# Design review: a minibinder against a bacterial MarR family regulator

The target was a bacterial DNA-binding transcriptional regulator of the MarR family.

Target sequence: MESSNFKKTTRKYFETALNMHEAIAKKAGLSGTDHKYLGYLIEKGEMTAGELAKISGLTTGAITGVIDRLEKNKLVKRKFLPDDRRKVMIVPNLEKANQLFAPIFKKLQKDTELLISSFSSRELEVVHRYFESAIGIMEKMSKSILEEN

Starting binder sequence: MSKKIKIDDLTPEELIDKAEATIPFLEESENYFKSNGDDVSSIRLNLKAFKEALAIVLAEKLQ

In silico complex, binder last:
Amino acid sequence: MESSNFKKTTRKYFETALNMHEAIAKKAGLSGTDHKYLGYLIEKGEMTAGELAKISGLTTGAITGVIDRLEKNKLVKRKFLPDDRRKVMIVPNLEKANQLFAPIFKKLQKDTELLISSFSSRELEVVHRYFESAIGIMEKMSKSILEEN
Amino acid sequence: MSKKIKIDDLTPEELIDKAEATIPFLEESENYFKSNGDDVSSIRLNLKAFKEALAIVLAEKLQ
Repeated sequence: MESSNFKKTTRKYFETALNMHEAIAKKAGLSGTDHKYLGYLIEKGEMTAGELAKISGLTTGAITGVIDRLEKNKLVKRKFLPDDRRKVMIVPNLEKANQLFAPIFKKLQKDTELLISSFSSRELEVVHRYFESAIGIMEKMSKSILEEN
Repeated sequence: MSKKIKIDDLTPEELIDKAEATIPFLEESENYFKSNGDDVSSIRLNLKAFKEALAIVLAEKLQ
């Protein structure tokens, strides 16, 4: 494979992955960004709206829009705190999220396993070696960007 | 709302933001199967491939 064809395939792969994520999020009524914020809530368990705004870097208005869309899709609910009715806890619906996304994750894993099984052990060794080398390149790039501020 | 992403239309900053949204999505699928005791090696390949592709595309954008 020519180097230019490999780069073209890599660009298409990356673009396709971004669009796949958006399509999967859309199935739940979300953008990819909305899904990211749902992920924070699932990992932490629950957060106030203020806490979510802080970790996201979004304005209060923008995060309210995200919470509204998540609630409309029954992926979170608002719970008012007993000591401060102005404070709102955002509680993820773990059962609903799992119900929506687990079948998608299962199909992705199955299809990927079929893809991997279509290669010989020798071919997979070459692919593995490529990715191990590429990890080093990717780590250097990320470090350089973050250190430049 | 359902516009397809074209990476040529993204600034480096926008590209990083999109990748930062997609990486946790791929990691979430891995964590789901790990908590169930399932083999996650195939899902890890997807994450490795996406991170490699990000490095290549970002390098091209910054030239």

Structures and outcomes alike were computed, so a prediction rather than an assay decided each comparison.

## Round 1: I7N

Binder I7, in the N-terminal loop, lay against target R11, F14 and E15 and made a backbone hydrogen bond to E15. Under I7N, the interface was predicted to become weaker, and the starting design remained the running best.

The variant could not be placed reliably on the target. Asparagine is polar and probably made a poor cover for the F14 ring and the hydrocarbon stretches of the neighbouring side chains.

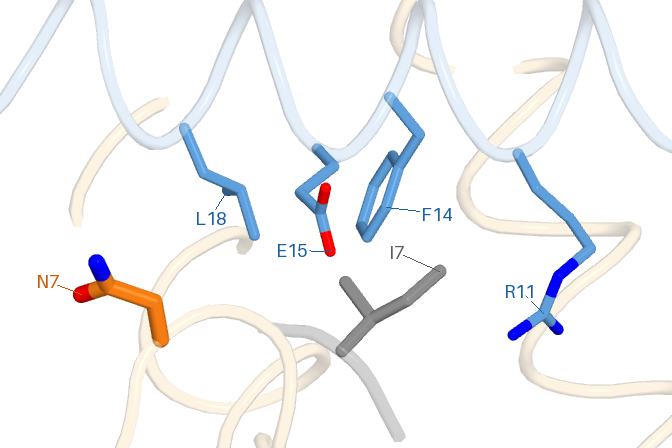
I7N laid onto the earlier design's pose, with the old side chain gray, the new one orange, and target R11, F14, E15 and L18 blue. Dashes in these pictures mark polar contacts in a single prediction; the text follows the consensus of the predictions, so the two can differ.

## Round 2: I56V

Binder I56, in helix 2, rested on target T10. I56V had a neutral influence on predicted binding and was not kept.

Valine still reached T10, which suggested that this contact did not need isoleucine's extra carbon.

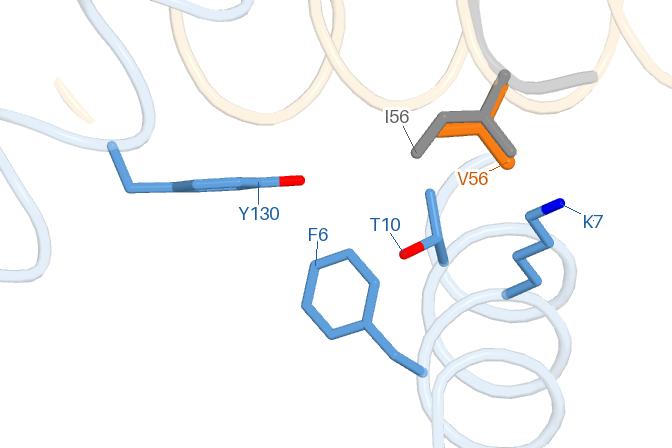
I56V with target F6, K7, T10 and Y130.

## Round 3: I5R and E60D

Binder loop residue I5 touched target L18 and E22 and formed a backbone hydrogen bond to N19. Binder E60, in helix 2, made a salt bridge with target R11. For the I5R and E60D variant, predicted affinity fell relative to the running best, and both changes were dropped.

No dependable structure emerged. Arginine may have spoiled a nonpolar contact, or the shorter aspartate may have fallen short of R11, but the two effects were not separated.

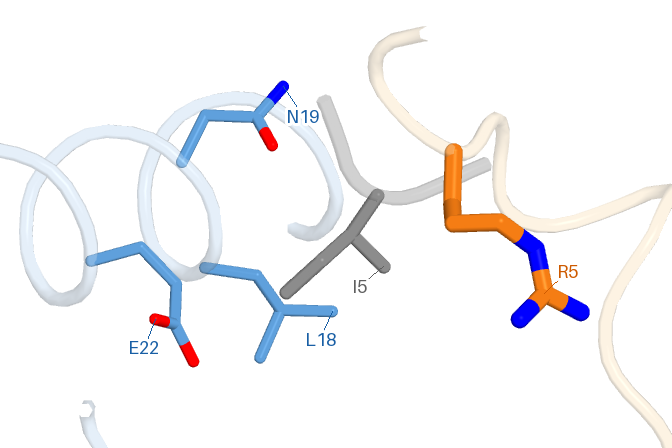
I5R with target L18, N19 and E22.

## Round 4: K51L and L62Q

In binder helix 2, K51 leaned on target M138, while L62 had no consistent partner on the target. The modelled complex bearing K51L and L62Q was likely looser than with the running best, so neither was retained.

Its geometry was too uncertain to read. Leucine would ordinarily suit a methionine neighbour, and the original contacts did not explain the loss.

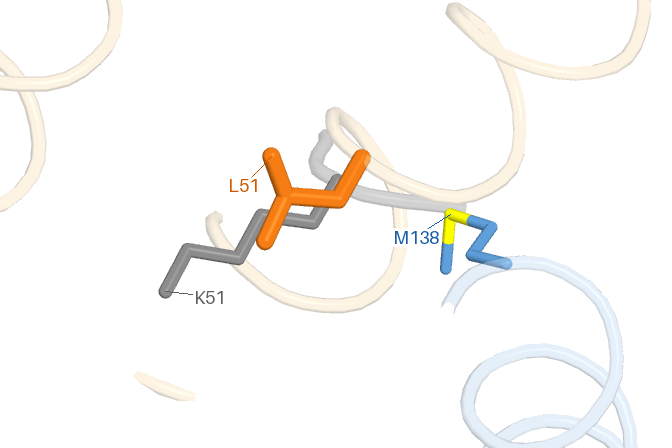
K51L beside target M138.

## Round 5: K18F

Binder K18, in helix 1, lay along the target's L18. In the K18F variant, the binder's predicted hold on the target was much weaker, and lysine stayed.

The variant had no trustworthy binding position. Lysine offers a flexible hydrocarbon stem and a charged tip, plausibly a good match for target L18 and the nearby acidic E22. A rigid ring removed the charge and may have crowded the site.

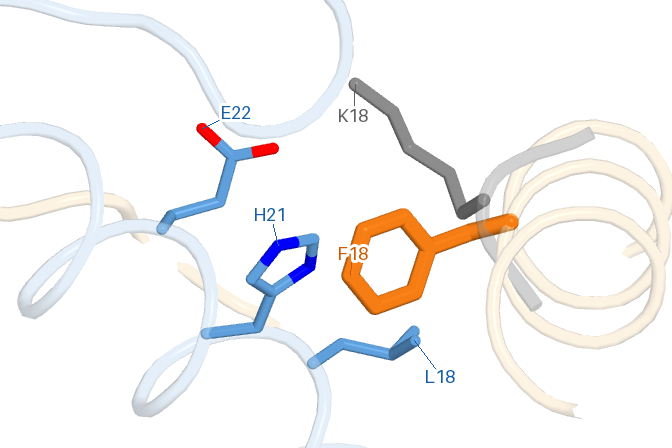
K18F laid onto the earlier design's pose, with target L18, H21 and E22.

## Round 6: T22A and I56E

Binder T22, in helix 1, touched and hydrogen-bonded to target H21, and binder I56 met target T10. Under T22A and I56E, the computed interface became weaker, leaving the running best as it was.

New contacts could not be assigned with confidence. Alanine lacked threonine's hydroxyl and some of its bulk, while glutamate put a charge where nonpolar side chains had served. Either could have been responsible.

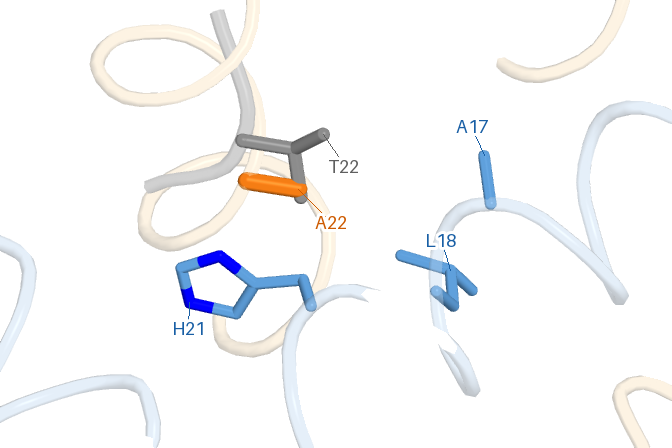
T22A with target A17, L18 and H21.

## Round 7: A49Y and A53R

These alanines sat one turn apart on binder helix 2, A49 against target Y13 and F131, and A53 against target F14. Together, A49Y and A53R strongly disfavored binding in the prediction and were discarded.

No reliable arrangement was obtained. Small side chains probably let the helix approach the target's aromatic rings closely, leaving too little room for this much larger pair.

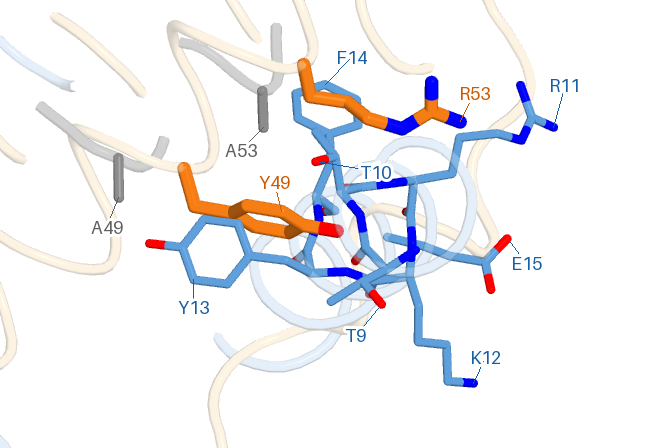
A49Y and A53R laid onto the earlier design's pose, with target T10, Y13, F14 and their neighbours.

## Round 8: K6E

Binder loop residue K6 only grazed target E15. For the K6E variant, predicted affinity stayed about level with the running best, which kept its lysine.

Glutamate likewise only brushed E15, and elsewhere the salt bridge from binder K48 to target E132 disappeared. Position 6 was probably too peripheral for a charge reversal to matter much.

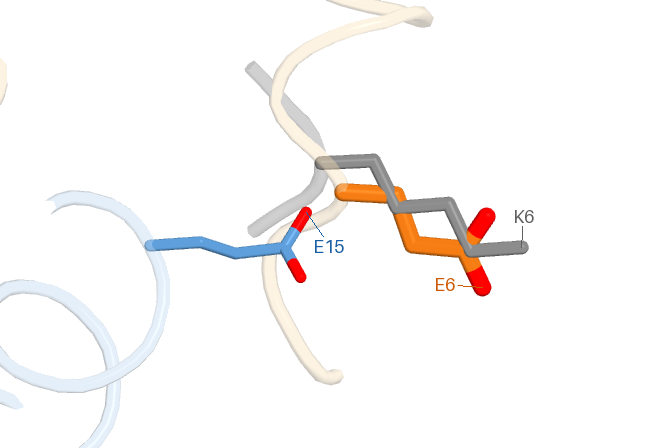
K6E near target E15.

## Round 9: E52N

Binder E52, in helix 2, hydrogen-bonded to target Y130 and sat against Y130, F131 and A134. The modelled complex bearing E52N was likely tighter, and this variant became the running best.

Asparagine kept the hydrogen bond and both aromatic contacts but no longer reached A134, and binder K48 lost contact with target F131. The contacts alone did not explain the gain. A shorter, neutral side chain may have been less costly to shield from water beside these rings.

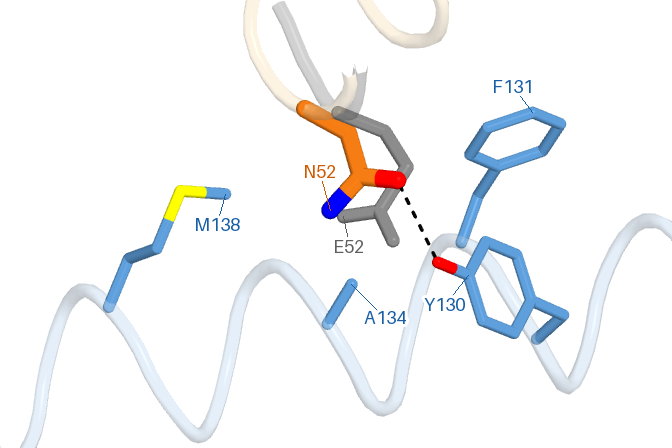
E52N with target Y130, F131, A134 and M138.

## Round 10: I43A and L54Y

In helix 2 of the running best, I43 touched target Q109 and L54 touched target F14. In the I43A and L54Y variant, the binder's predicted hold was much stronger, and both changes were carried forward.

Binder A43 had no persistent target contact, while Y54 stayed against F14. Tyrosine may have offered that ring a better aromatic partner, and alanine may have relieved crowding near Q109. Neither was tested alone, so the credit belonged to the pair.

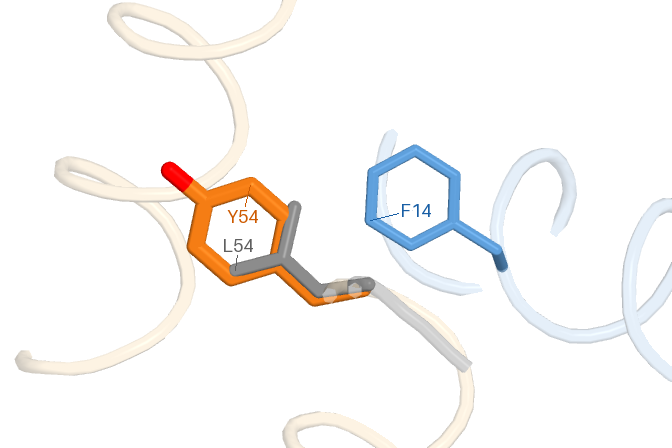
L54Y beside target F14.

## Round 11: E20I

Binder E20, in helix 1, made only glancing contact with target K36. Under E20I, the predicted interface became neither clearly stronger nor weaker, and the change was set aside.

Isoleucine also remained at the fringe of K36. Apparently neither side chain engaged the lysine enough to matter in this design.

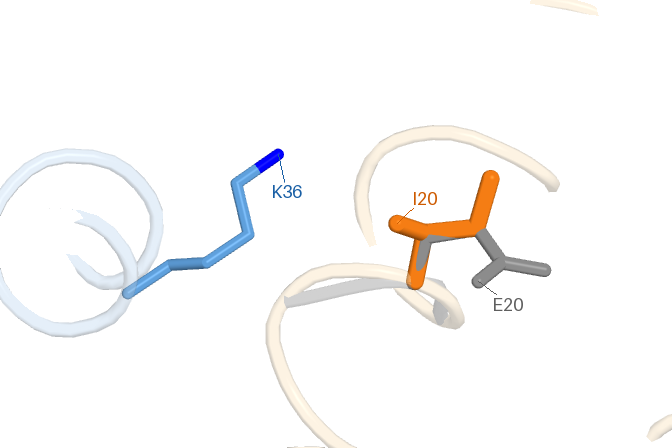
E20I near target K36.

## Round 12: L15R and V57P

Binder L15 in helix 1 and V57 in helix 2 both pressed against target F14, and V57 also met target R11. Introducing L15R and V57P into this binding region strongly disfavored predicted binding, and both were rejected.

The binder's placement became uncertain. Arginine brought charge into a nonpolar cluster, while proline, which cannot donate a backbone hydrogen bond, may have distorted helix 2. Either could have disrupted the packing around F14.

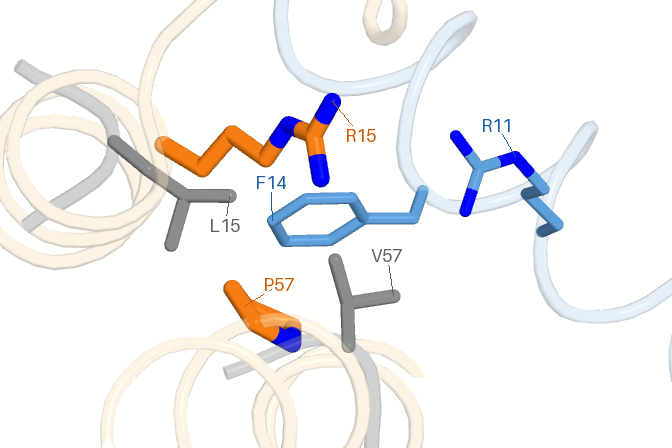
V57P and L15R with target R11 and F14.

## Round 13: S42A and A49S

On binder helix 2, S42 contacted target Q109 and T112, and A49 contacted target Y13 and F131. For the S42A and A49S variant, predicted affinity rose, making it the running best.

Both positions kept their partners, and backbone hydrogen bonds appeared from binder A43 to target Q109 and from binder F50 to target Y13. The helix may have seated better, since alanine favors helical structure and serine kept position 49 small. Their separate contributions remained unknown.

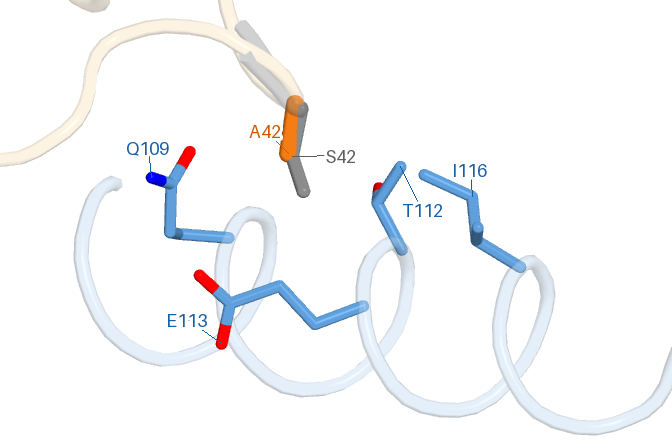
S42A with target Q109, T112, E113 and I116.

## Round 14: I7H and S29M

Binder I7 still covered target R11, F14 and E15, while binder S29, in helix 1, adjoined target F105. The modelled complex bearing I7H and S29M was likely far looser than with the running best, and the pair was dropped.

Histidine retained R11 and the backbone bond to E15 but lost its packing with F14 and E15. Methionine reached target L108 and Q109 as well as F105, and binder K6 settled against E15. However, the salt bridge from binder D8 to target R11 vanished, as did both backbone bonds gained in round 13. As with I7N, poorer coverage of F14 was a plausible cause, although the bulkier methionine could also have displaced the binder.

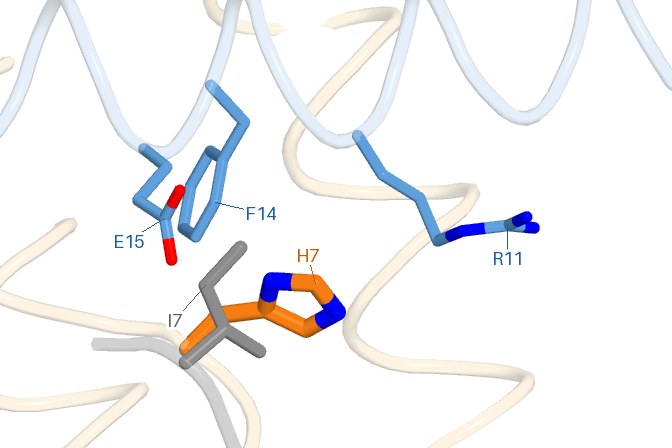
I7H with target R11, F14 and E15.

## Round 15: A21L and T22N

In binder helix 1, A21 touched target K36, and T22 lay against target H21 and hydrogen-bonded to it. In the A21L and T22N variant, the binder's predicted hold was weaker, so the running best stood.

Leucine added target G32 to its K36 contact, but asparagine only skimmed target A17, L18 and H21, without the hydrogen bond. The backbone bond from binder F50 to target Y13 was also lost. Looser packing at position 22 may have been the cost, or leucine may have nudged the helix away.

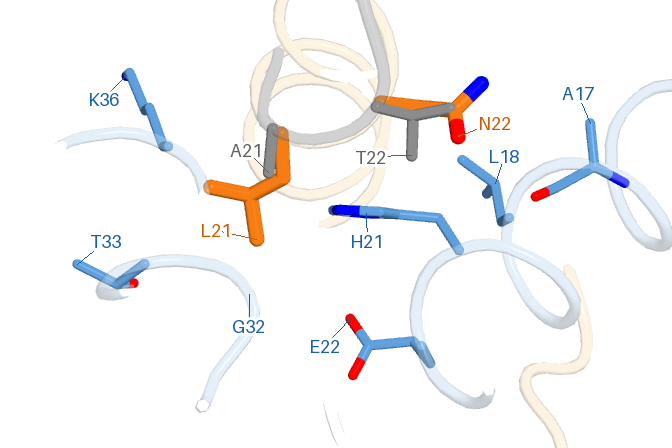
A21L and T22N with target residues including A17, L18, H21, G32 and K36.

## Round 16: P24V

Binder P24, within helix 1, rested against target K36. Under P24V, the interface was predicted to become stronger, and the change joined the running best.

Valine reached target G39 and Y40 as well as K36. Binder D17 gained a hydrogen bond to target T33, and binder D17 and E20 both formed salt bridges with K36, although binder T22 lost its hydrogen bond to target H21. Replacing proline probably extended the nonpolar contact and let the helix bring its acidic side chains closer to the lysine.

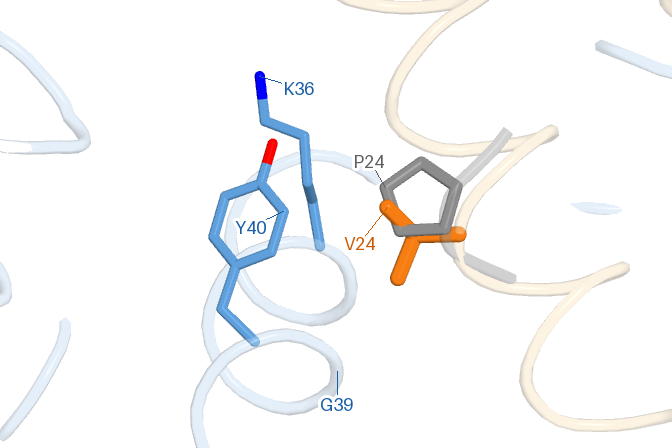
P24V with target K36, G39 and Y40.

## Round 17: A53L

Binder A53, in helix 2, now nestled against target Y13 and F14. A53L disfavored binding in the prediction, and alanine was retained.

Leucine additionally touched target T10, and binder I56 reached target M138. Along the same helix, however, L45 lost target F131, N46 lost its packing with target T112, and N52 lost its hydrogen bond to target Y130. The larger side chain probably levered the helix out of position, a reading consistent with the earlier variant containing A53R.

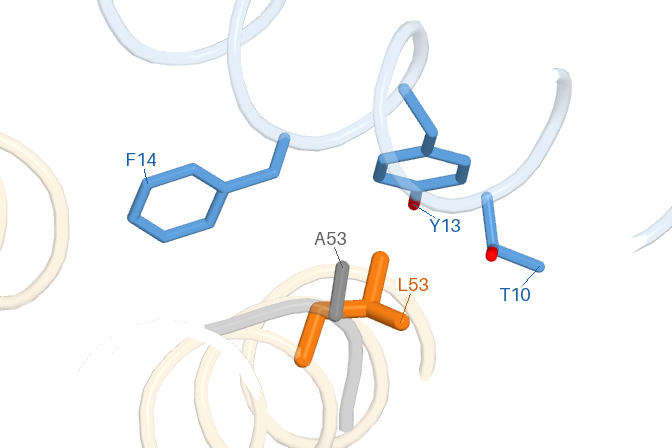
A53L with target T10, Y13 and F14.

## Round 18: M1L and I56L

Binder M1, at the tip of the loop, scarcely reached target K26, and binder I56 still lay on target T10. For the M1L and I56L variant, predicted affinity stayed roughly level, and neither change was adopted.

Binder L1 made no lasting contact, L56 kept T10, and binder F25 picked up target L108. Together with I56V, this suggested that position 56 accepted several aliphatic shapes.

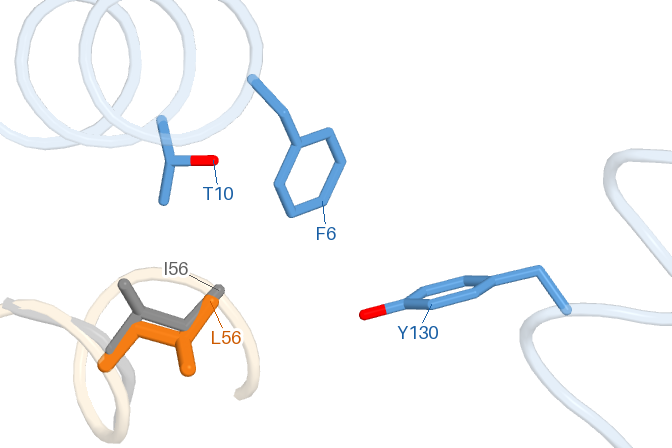
I56L with target F6, T10 and Y130.

## The final design

The best design overall was the running best from round 16, carrying P24V, S42A, I43A, A49S, E52N and L54Y. Its predicted binding ranked far above that of the start, and its interface was modelled with confidence.

Final binder sequence: MSKKIKIDDLTPEELIDKAEATIVFLEESENYFKSNGDDVSAARLNLKSFKNAYAIVLAEKLQ

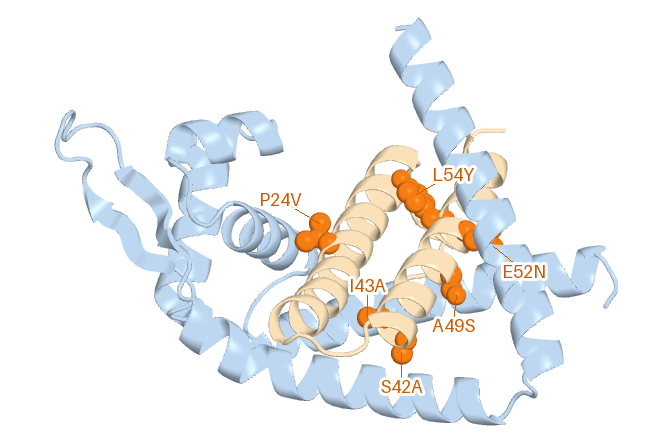
The whole final complex, with the target pale blue, the binder pale orange and side chains that differ from the start as orange spheres.

## What this target wants from a binder

The predictions favored a largely nonpolar enclosure for target F14, built from binder I7, L15, A19, F50, A53, Y54 and V57. Along helix 2, they favored small residues at 42, 43, 49 and 53, tyrosine at 54, and a short, neutral hydrogen-bonding residue at 52 facing target Y130. Of these helix 2 positions, only 52 and 53 were tested singly. Position 56 accepted isoleucine, valine or leucine against target T10.

On binder helix 1, the predictions favored valine over proline at 24, with acidic residues at 17 and 20 paired with target K36, lysine at 18 beside target L18 and E22, and threonine at 22 against target H21. Binder F25, Y32 and F33 surrounded target F105, though they were never varied.

The predictions argued against polar replacements for binder I7, phenylalanine at 18 and bulk at 53. Paired changes also cast doubt on arginine at 5 or 15, tyrosine at 49, glutamate at 56 and proline at 57. Larger side chains that gained local contacts were disfavored when hydrogen bonds and packing elsewhere gave way.